# Antibody variants against ribosomal silencing factor RsfS

The target was ribosomal silencing factor RsfS from Atribacterota: MNPKEKCLIVLEVADEKKMQDVVVLDLRNVFPVADYWIIGSAATFIQTKAIAEEIKKTLDSYSVQPFHIEGFDAGEWILMDYGDVIVHIFREEERQYYQLEKLWRNALLVYSKELQVNKFNEID

The starting antibody Fv, numbered sequentially along each chain, was: VH: QVQLQESGPGLVKPSQTLSLTCSFSGFSLNTFFLAVGWIRQPSGKGLEWLAYINAADEKYYNPSLKSRLTISKDTSKNQVSLKITSVTAADTAVYFCARVKLHRFDYWGQGTLVTVSS VL: DIQMTQSTSSLSASVGDRVTITCRASQRIYIFLAWYQQKPGKAVKLLIYYVRLLQSGVPSRFSGSGSGTDYTLTISSLQQEDFATYFCQQSYSDALTFGQGTKLEIK

Folding the sequences together gives this model.
């Protein structure tokens, strides 16, 4: 499964689970390790864990496994490392504190429901 | 409550232009990831995609029919229209409009039959 | 254009049967495969997209699988309302195409 396909699956789960303020950053031109970061938030650590579990379950059904999951137990900032795609699930307070999307000011924004950006309209 | 409904002429003579209108409710065509499209089905045959148009007015056509197709929208009326020029008996079909979400047709109209006959 | 082939045009089955409908693409389409249900006089219904994700309101007896070029729709325990025609559709290319359909009939 290529990185764009992983993003599309994660975005469907995010929509179903009501993940908030979801953005996708294209890092291919600025970060050599990952192609995309997916960042979103939820109000509670129970919700962040539920989102992470559903993402994992859904990608498992496509035989796609994460290399690593960090922060699941606390649920304040969960990182799911799929190699070329990294998923960040924040409790809302922690997202405002860390502001990870500002670290990559040269990254291309390819998805934001709030800003009505979606560059996954067509497949290459 | 997503609903789409087709309207068309019912009967069209060969060489004329077939005009179809899709009226929809329960969503608006003002978000980038939604579009409205047209699919047809000749009697006893399969489904053939024709065209779709998104909120940014980007238009996508079936390559085999592109020269005969024109899709347009009226966002204020929640309507999408399709024109097919120079019709023949091969254009006789049930015509469906459907909402497009990321290359899938998640909600469809009931369809409207168009017969091309002299 | 990518051709979608449903080799079985009609299939007979009884209520309670496990039914499998197949679809083959002329080239790799990866996850960009959807399944639709059509009944006479009714709007076409999306069942499954991205190979295996169920559309909202679709019963869990419907499931999808496959990869590469070979895809299947499975109904685990056939119900009376499931007798219909089923179409696969690819969205990998800009020229969207459907399979010819498989009609599921009462045995």
């Amino acid at each position: 499964m290529n990185p764009k396909e992983k993003c599309l699956i994660v975005l469907e789960v995010a929509d179903e689970k009501k993940m908030q303020d979801v953005v996708v950053l294209d890092l291919r031109n600025v970060f050599p390790v990952a192609d995309y970061w997916i960042i979103g938030s939820a109000a509670t650590f129970i919700q962040t864990k539920a989102i992470a579990e559903e993402i994992k379950k859904t990608l498992d059904s496509y035989s796609v496994q994460p290399f690593h999951i960090e922060g699941f137990d606390a649920g304040e900032w969960i990182l799911m490392d799929y190699g070329d795609v990294i998923v960040h699930i924040f409790r809302e307070e922690e997202r405002q504190y860390y502001q990870l999307e500002k670290l990559w000011r040269n990254a291309l924004l390819v998805y934001s429901k709030e800003l009505q950006v979606n560059k996954f309209n067509e497949i290459d | 409550q997503v609903q789409l409904q087709e309207s068309g002429p019912g009967l069209v003579k060969p060489s004329q232009t077939l005009s179809l209108t899709c009226s929809f409710s329960g969503f608006s065509l003002n978000t980038f990831f939604l579009a409205v499209g047209w699919i047809r089905q000749p009697s006893g045959k399969g489904l053939e995609w024709l065209a779709y148009i998104n909120a940014a007015d980007e238009k996508y056509y079936n390559p085999s029919l592109k020269s005969r197709l024109t899709i347009s929208k009226d966002t204020s009326k929640n309507q999408v229209s399709l024109k097919i020029t120079s019709v023949t008996a091969a254009d006789t079909a049930v015509y469906f409009c459907a909402r497009v979400k990321l290359h899938r047709f998640d909600y469809w109209g009931q369809g409207t039959l168009v017969t091309v006959s002299s | 254009d990518i051709q979608m082939t449903q080799s079985t045009s009609s299939l007979s089955a009884s209520v309670g049967d496990r039914v499998t409908i197949t679809c083959r693409a002329s080239q790799r389409i990866y996850i960009f495969l959807a399944w639709y249900q059509q009944k006479p006089g009714k709007a076409v219904k999306l069942l499954i997209y991205y190979v295996r994700l169920l559309q909202s309101g679709v019963p869990s007896r419907f499931s999808g699988s496959g990869s590469g070029t070979d895809y299947t729709l499975t109904i685990s325990s056939l119900q009376q309302e499931d007798f219909a025609t089923y179409f696969c559709q690819q969205s990998y290319s800009d020229a969207l195409t459907f399979g010819q359909g498989t009609k599921l009939e009462i045995k």

All structures and outcomes below were computed from models of the binding interface, and none was measured.

## Design 1: VH p.Tyr60Phe

With p.Tyr60Phe in CDR-H2, the design was a poorer predicted binder than the start. VH Tyr60 had no persistent contact with the target, yet without its hydroxyl the complex could not be modelled reliably. The contacts did not explain the loss, and the start remained the running best.

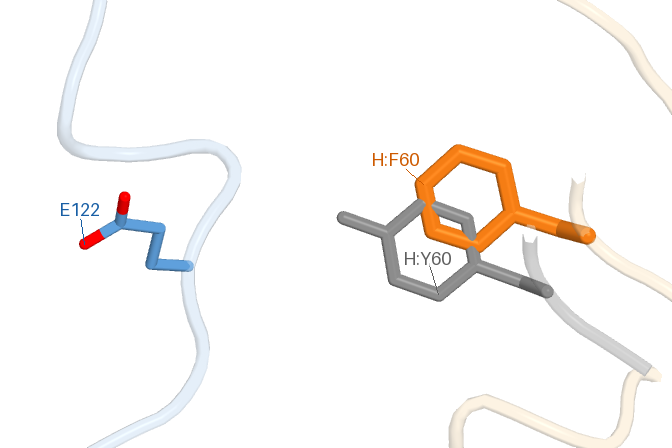
VH p.Tyr60Phe is shown with target Glu122, with the old side chain gray, the new one orange and the target blue. Throughout, dashed lines are the polar contacts of just the one model drawn; some don't hold up in repeat predictions, and the text doesn't count them.

## Design 2: VH p.Arg104Ile

The CDR-H3 substitution p.Arg104Ile ranked lower than the start and was dropped. VH Arg104 had formed a salt bridge with Glu12, on a target helix. Isoleucine is short and uncharged, so the loss of that pairing was a likely cause, although the variant's placement was too uncertain to confirm it.

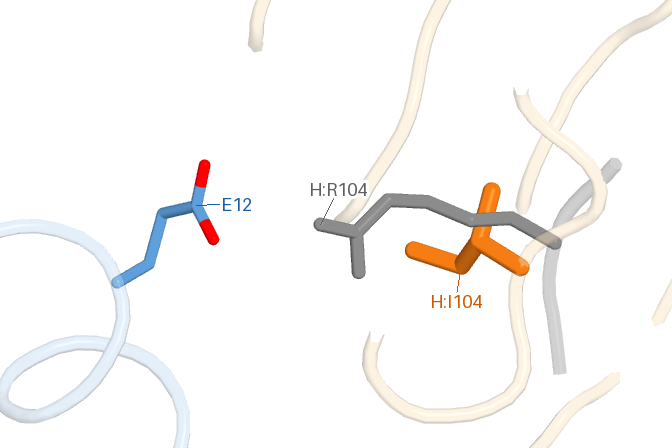
VH p.Arg104Ile is shown with target Glu12.

## Design 3: VH p.Phe33Glu

The design carrying p.Phe33Glu in CDR-H1 was predicted to bind far more tightly than the start. VH Phe33 had rested against target Lys113. Glutamate instead formed a salt bridge with that loop residue and a hydrogen bond with target Tyr111, on a strand. A carboxylate probably suited this patch because it could pair with polar groups that a phenyl ring left unsatisfied. This design became the running best.

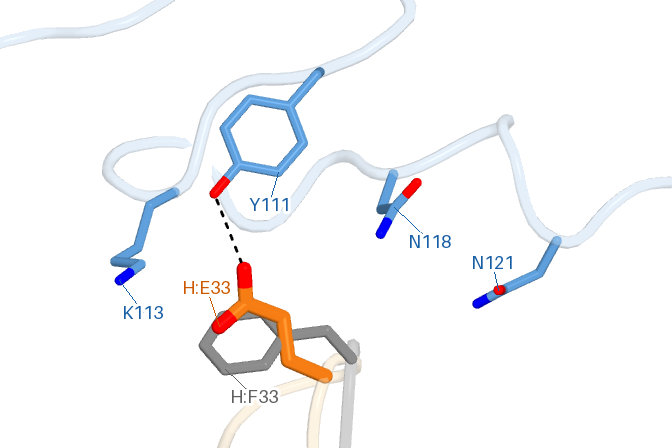
VH p.Phe33Glu is shown among target Tyr111, Lys113, Asn118 and Asn121.

## Design 4: VL p.Leu96Trp

Introducing p.Leu96Trp into CDR-L3 left the ranking essentially unchanged. Neither leucine nor tryptophan kept up any contact with the target, so the larger ring apparently added no useful surface. The substitution was not kept.

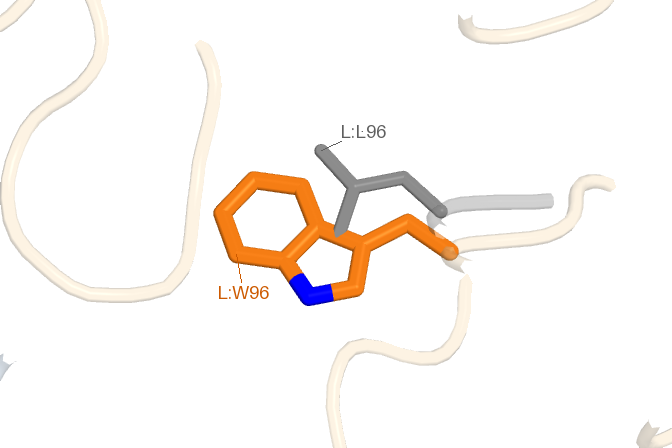
VL p.Leu96Trp is shown with no target residue near enough to draw.

## Design 5: VL p.Ile31Val

With p.Ile31Val in CDR-L1, the design was expected to be a weaker binder than the running best. Both residues lay against target Glu5 and hydrogen-bonded to it through the backbone. Valine, however, touched target Tyr62 in place of Ile9, and VL Tyr50 also lost contact with Ile9. Poorer coverage of this hydrophobic helix residue may have outweighed new contacts between VH Phe32 and target Tyr111, Ser112 and Lys113. Isoleucine was retained.

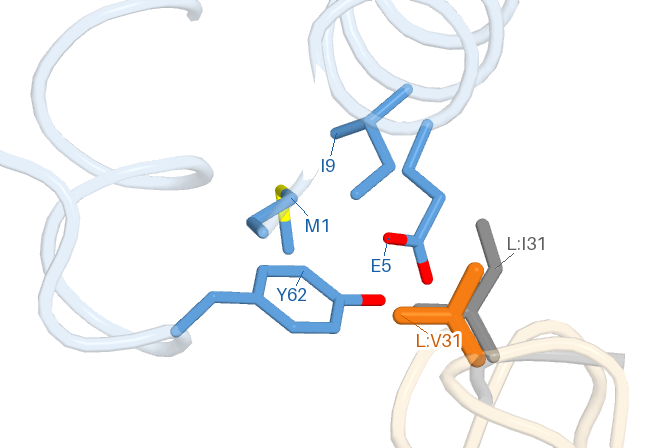
VL p.Ile31Val is shown with target Met1, Glu5, Ile9 and Tyr62.

## Design 6: VL p.Phe32Trp + VL p.Tyr50Leu

Combining p.Phe32Trp in CDR-L1 with p.Tyr50Leu in CDR-L2 gave a much poorer predicted binder, and neither was kept. VL Phe32 had contacted target Leu8, while VL Tyr50 had covered target Leu8, Ile9 and Glu12 and made a backbone hydrogen bond with target Tyr62. No dependable binding arrangement emerged for the variant. Enlarging one ring and removing the other may have spoiled the fit against the helix, but this design could not separate the effects.

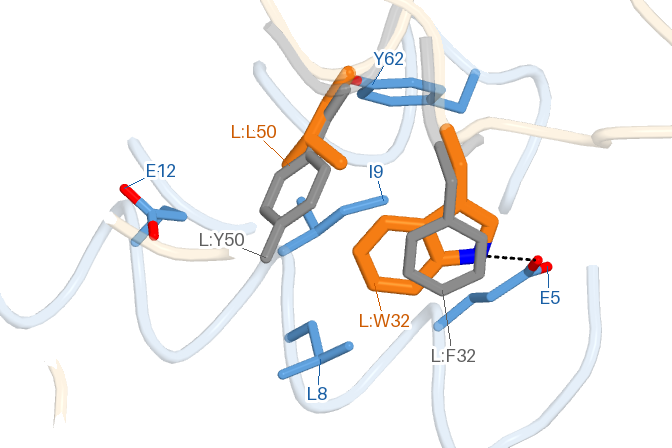
VL p.Phe32Trp + VL p.Tyr50Leu is shown with target Glu5, Leu8, Ile9, Glu12 and Tyr62.

## Design 7: VH p.Leu102Tyr + VL p.Arg52Trp

Together, p.Leu102Tyr in CDR-H3 and p.Arg52Trp in CDR-L2 ranked far lower than the running best, which stood. VH Leu102 had only grazed target Glu12, Asn118 and Asn121. VL Arg52 had hydrogen-bonded to the backbone and side chain of target Ser61 and leaned on both Ser61 and Tyr62. The variant could not be positioned with confidence. Lost hydrogen bonds or crowding by either new ring were plausible causes, and neither substitution could be blamed alone.

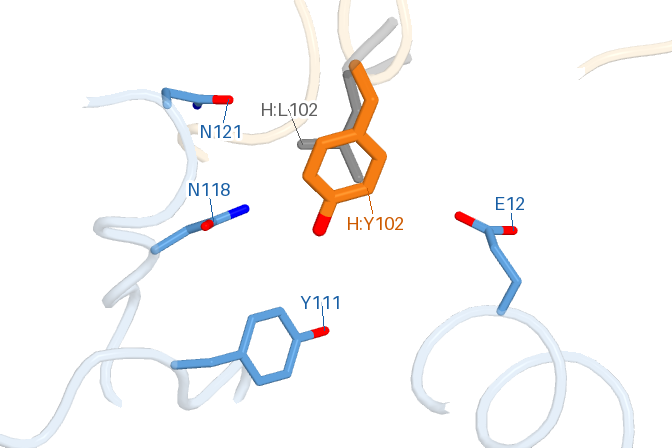
VH p.Leu102Tyr is overlaid on the earlier design's pose, with target Glu12, Tyr111, Asn118 and Asn121.

## Design 8: VH p.Thr31Gln

The design with p.Thr31Gln in CDR-H1 was predicted to bind about as tightly as the running best and was set aside. VH Thr31 had merely brushed target Gln116, and glutamine found no regular partner, suggesting a peripheral position. VH Phe32 gained contact with target Tyr111 and Lys113, and VL Asp94 with target Ile123, without evident benefit.

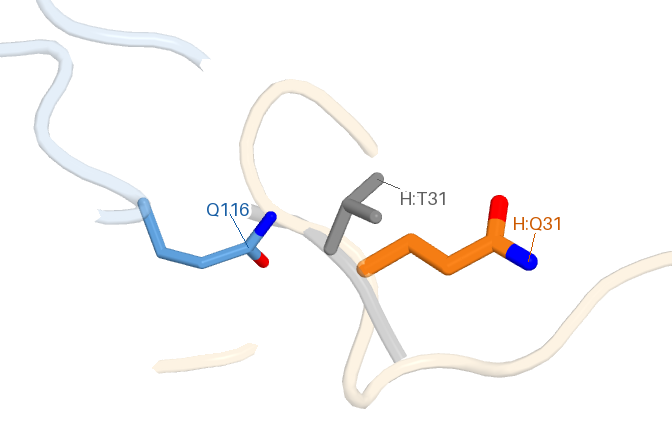
VH p.Thr31Gln is shown with target Gln116.

## Design 9: VL p.Arg52Lys

The CDR-L2 substitution p.Arg52Lys ranked about level with the running best. Lysine preserved the hydrogen bond to the backbone of target Ser61 and the contact with target Tyr62, while giving up arginine's other interactions with Ser61. VH Phe32 again picked up target Tyr111 and Lys113. Another long, flexible hydrogen-bond donor seemed adequate at this site, but arginine stayed.

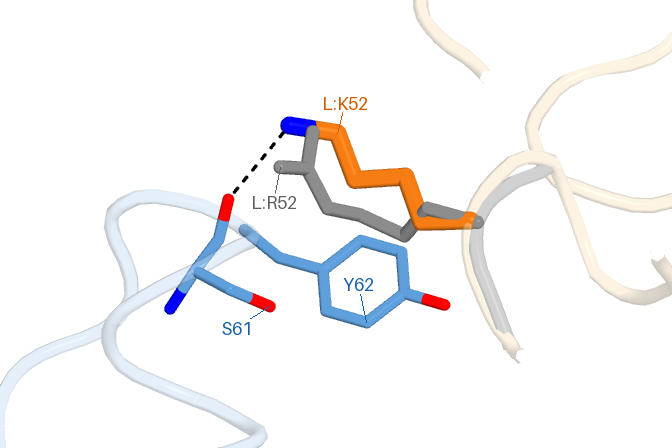
VL p.Arg52Lys is shown with target Ser61 and Tyr62.

## Design 10: VH p.Ala55Val + VL p.Arg52Lys

Pairing p.Ala55Val in CDR-H2 with p.Arg52Lys in CDR-L2 made little difference to predicted binding, and neither was carried forward. VH Val55, like alanine, did not engage the target consistently. VL Lys52 lay against target Ser61 and Tyr62 and still bonded to the Ser61 backbone. A new backbone hydrogen bond between VH Phe32 and target Gln116 brought no clear advantage.

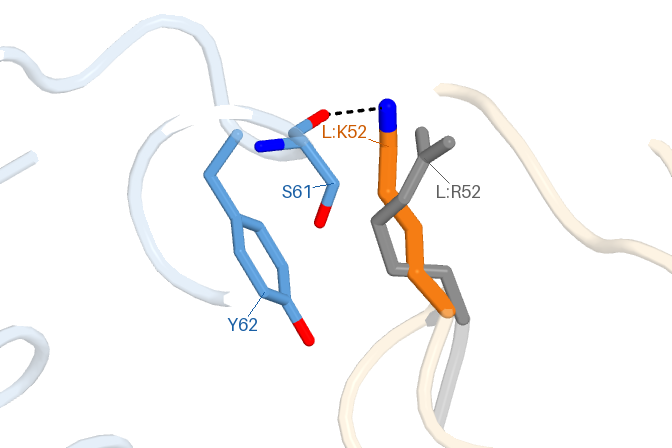
VL p.Arg52Lys, one of the paired substitutions, is shown with target Ser61 and Tyr62.

## Design 11: VL p.Tyr50Ile

With p.Tyr50Ile in CDR-L2, the design was predicted to bind far more weakly, so tyrosine stayed. Its ring had spread across target Leu8, Ile9 and Glu12, whereas the isoleucine variant yielded no trustworthy model of the complex. Consistent with design 6, this suggested that a branched aliphatic side chain could not replace the broad aromatic face against the helix.

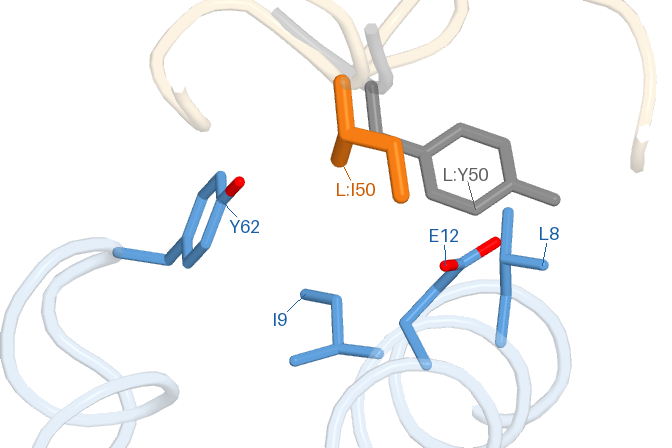
VL p.Tyr50Ile is shown with target Leu8, Ile9, Glu12 and Tyr62.

## Design 12: VH p.Ala55Trp

The CDR-H2 substitution p.Ala55Trp produced a better predicted binder, which became the running best. Tryptophan settled against target Gln116, on a strand, probably spanning a gap that alanine and valine were too short to cross. VH Glu33 also gained a hydrogen bond to target Asn118. VH Phe32 added contacts with target Tyr111 and Lys113, though these had appeared earlier without improving the rank.

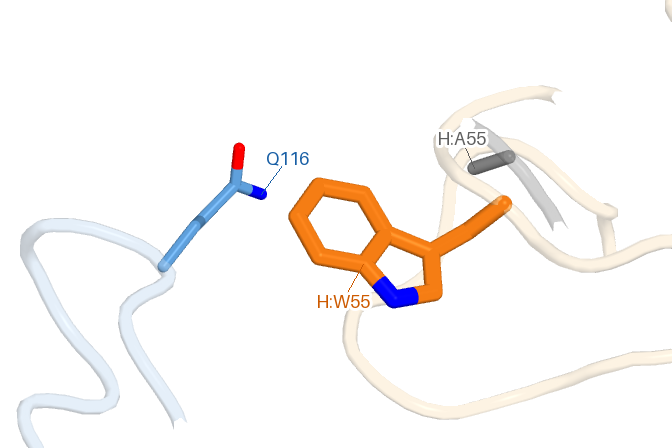
VH p.Ala55Trp is shown with target Gln116.

## Design 13: VH p.Arg104Ser

The design bearing p.Arg104Ser in CDR-H3 was expected to be a much weaker binder and was discarded. Serine could not reproduce arginine's salt bridge to target Glu12, and the variant's binding geometry was uncertain. Both a hydrophobic and a small polar replacement had now lost ground, suggesting that the position needed positive charge and reach.

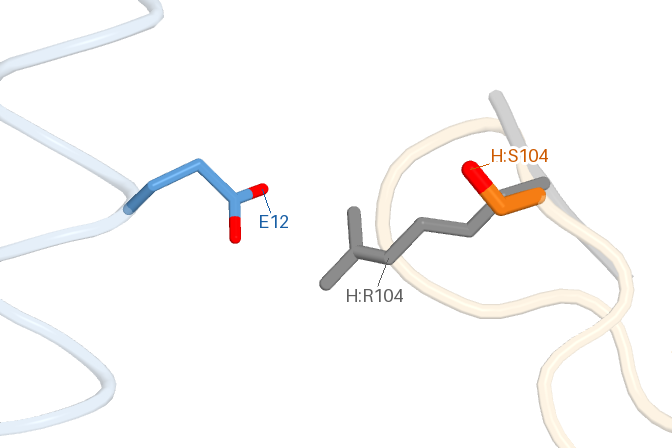
VH p.Arg104Ser is overlaid on the earlier design's pose, with target Glu12.

## Design 14: VH p.Phe32Leu

In CDR-H1, p.Phe32Leu ranked lower than the running best. VH Phe32 had nestled among target Tyr111, Lys113, Gln116, Val117 and Asn118. Leucine kept these contacts except for Tyr111, and VH Glu33 lost its hydrogen bond to target Asn118. The phenyl ring, which was retained, may have both filled the patch and helped position its neighbor.

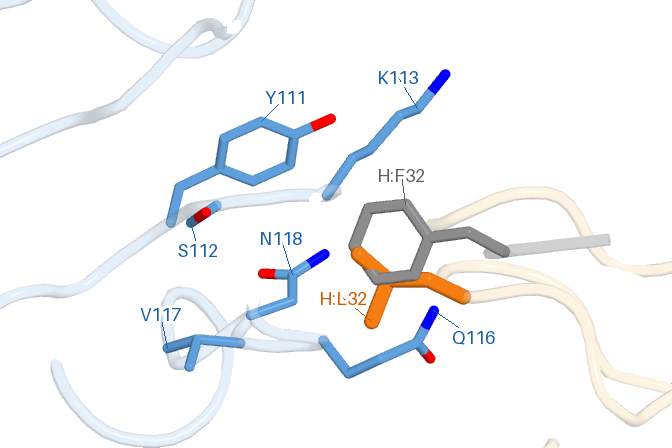
VH p.Phe32Leu is shown among target Tyr111, Ser112, Lys113, Gln116, Val117 and Asn118.

## Design 15: VH p.Asn30Leu

With p.Asn30Leu in CDR-H1, the design was a comparable predicted binder and did not replace the running best. Asparagine and leucine each only skimmed target Gln116, so polarity appeared to matter little at this edge of the interface.

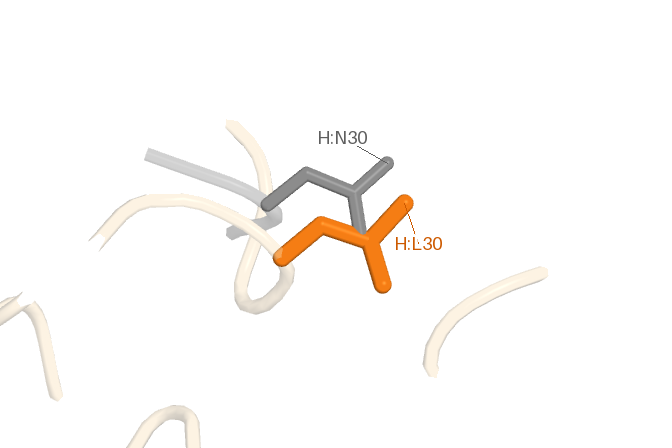
VH p.Asn30Leu is shown with no target residue within drawing distance.

## Design 16: VH p.Leu102Arg + VL p.Tyr30Asp

The design combining p.Leu102Arg in CDR-H3 with p.Tyr30Asp in CDR-L1 was predicted to bind more tightly and became the running best. VH Leu102 had made only glancing contact with target Glu12 and Asn118. Arginine lay along target Glu12, formed salt bridges with it and with target Asp15, and hydrogen-bonded to target Tyr111.

VL Asp30 kept tyrosine's contact with target Glu5 but brought a like charge beside it. VL Phe32 gained contact with Glu5, VL Ile31 lost its backbone hydrogen bond to it, and VH Glu33 now sat near the similarly charged target Asp15. Arginine's new interactions plausibly outweighed these drawbacks, but neither substitution was tested alone.

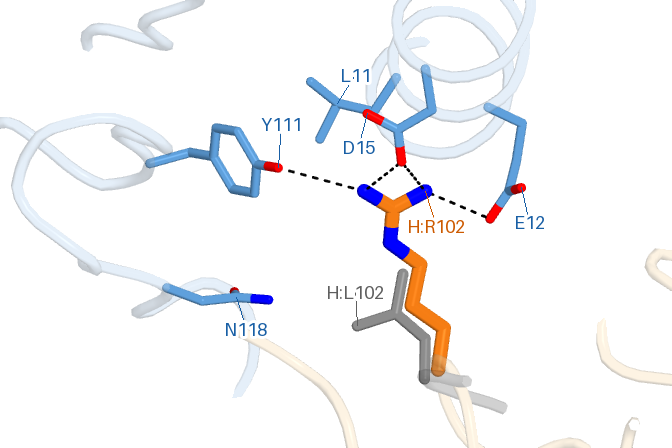
VH p.Leu102Arg is shown with target Leu11, Glu12, Asp15, Tyr111 and Asn118.

## VH p.Phe33Glu + VH p.Ala55Trp + VH p.Leu102Arg + VL p.Tyr30Asp

Design 16, which carried these substitutions, was the overall best. It ranked far higher than the start, and its interface was modelled with confidence.

Its sequence was: VH: QVQLQESGPGLVKPSQTLSLTCSFSGFSLNTFELAVGWIRQPSGKGLEWLAYINWADEKYYNPSLKSRLTISKDTSKNQVSLKITSVTAADTAVYFCARVKRHRFDYWGQGTLVTVSS VL: DIQMTQSTSSLSASVGDRVTITCRASQRIDIFLAWYQQKPGKAVKLLIYYVRLLQSGVPSRFSGSGSGTDYTLTISSLQQEDFATYFCQQSYSDALTFGQGTKLEIK

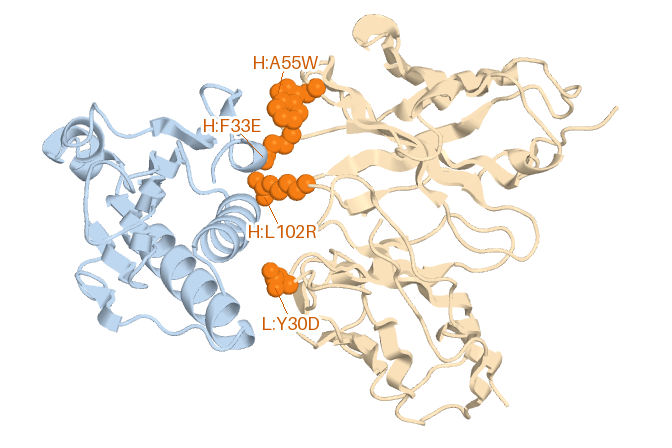
The whole final complex is shown with the target pale blue, the binder pale orange and the side chains that differ from the start as orange spheres.

## What the predictions favored against RsfS

At the acidic helix residues Glu12 and Asp15 of the target, the predictions favored long, positively charged side chains: VH Arg104 and, with less direct support, VH Arg102. The neighboring hydrophobic surface of target Leu8 and Ile9 was covered by VL Tyr50, VL Ile31 and VL Phe32. Beside target Ser61 and Tyr62, either arginine or lysine served at VL position 52.

Along the target's strands and loop from Tyr111 to Asn118, the predictions favored an aromatic ring at VH position 32, glutamate at VH position 33 and tryptophan at VH position 55. Their partners shifted between models. In the final one, VH Glu33 bonded to target Tyr111 and Asn118, while its salt bridge to target Lys113 and the contact of VH Trp55 with target Gln116 were no longer evident.

The changes to avoid were removing the charge of VH Arg104, exchanging VL Tyr50 or VH Phe32 for aliphatic residues, shortening VL Ile31, and placing large rings at VH position 102 and VL position 52 together. Removing the hydroxyl of VH Tyr60 was also disfavored, for unclear reasons. Substitutions that still made little or no contact, at VH positions 30 and 31 and VL position 96, brought no predicted gain.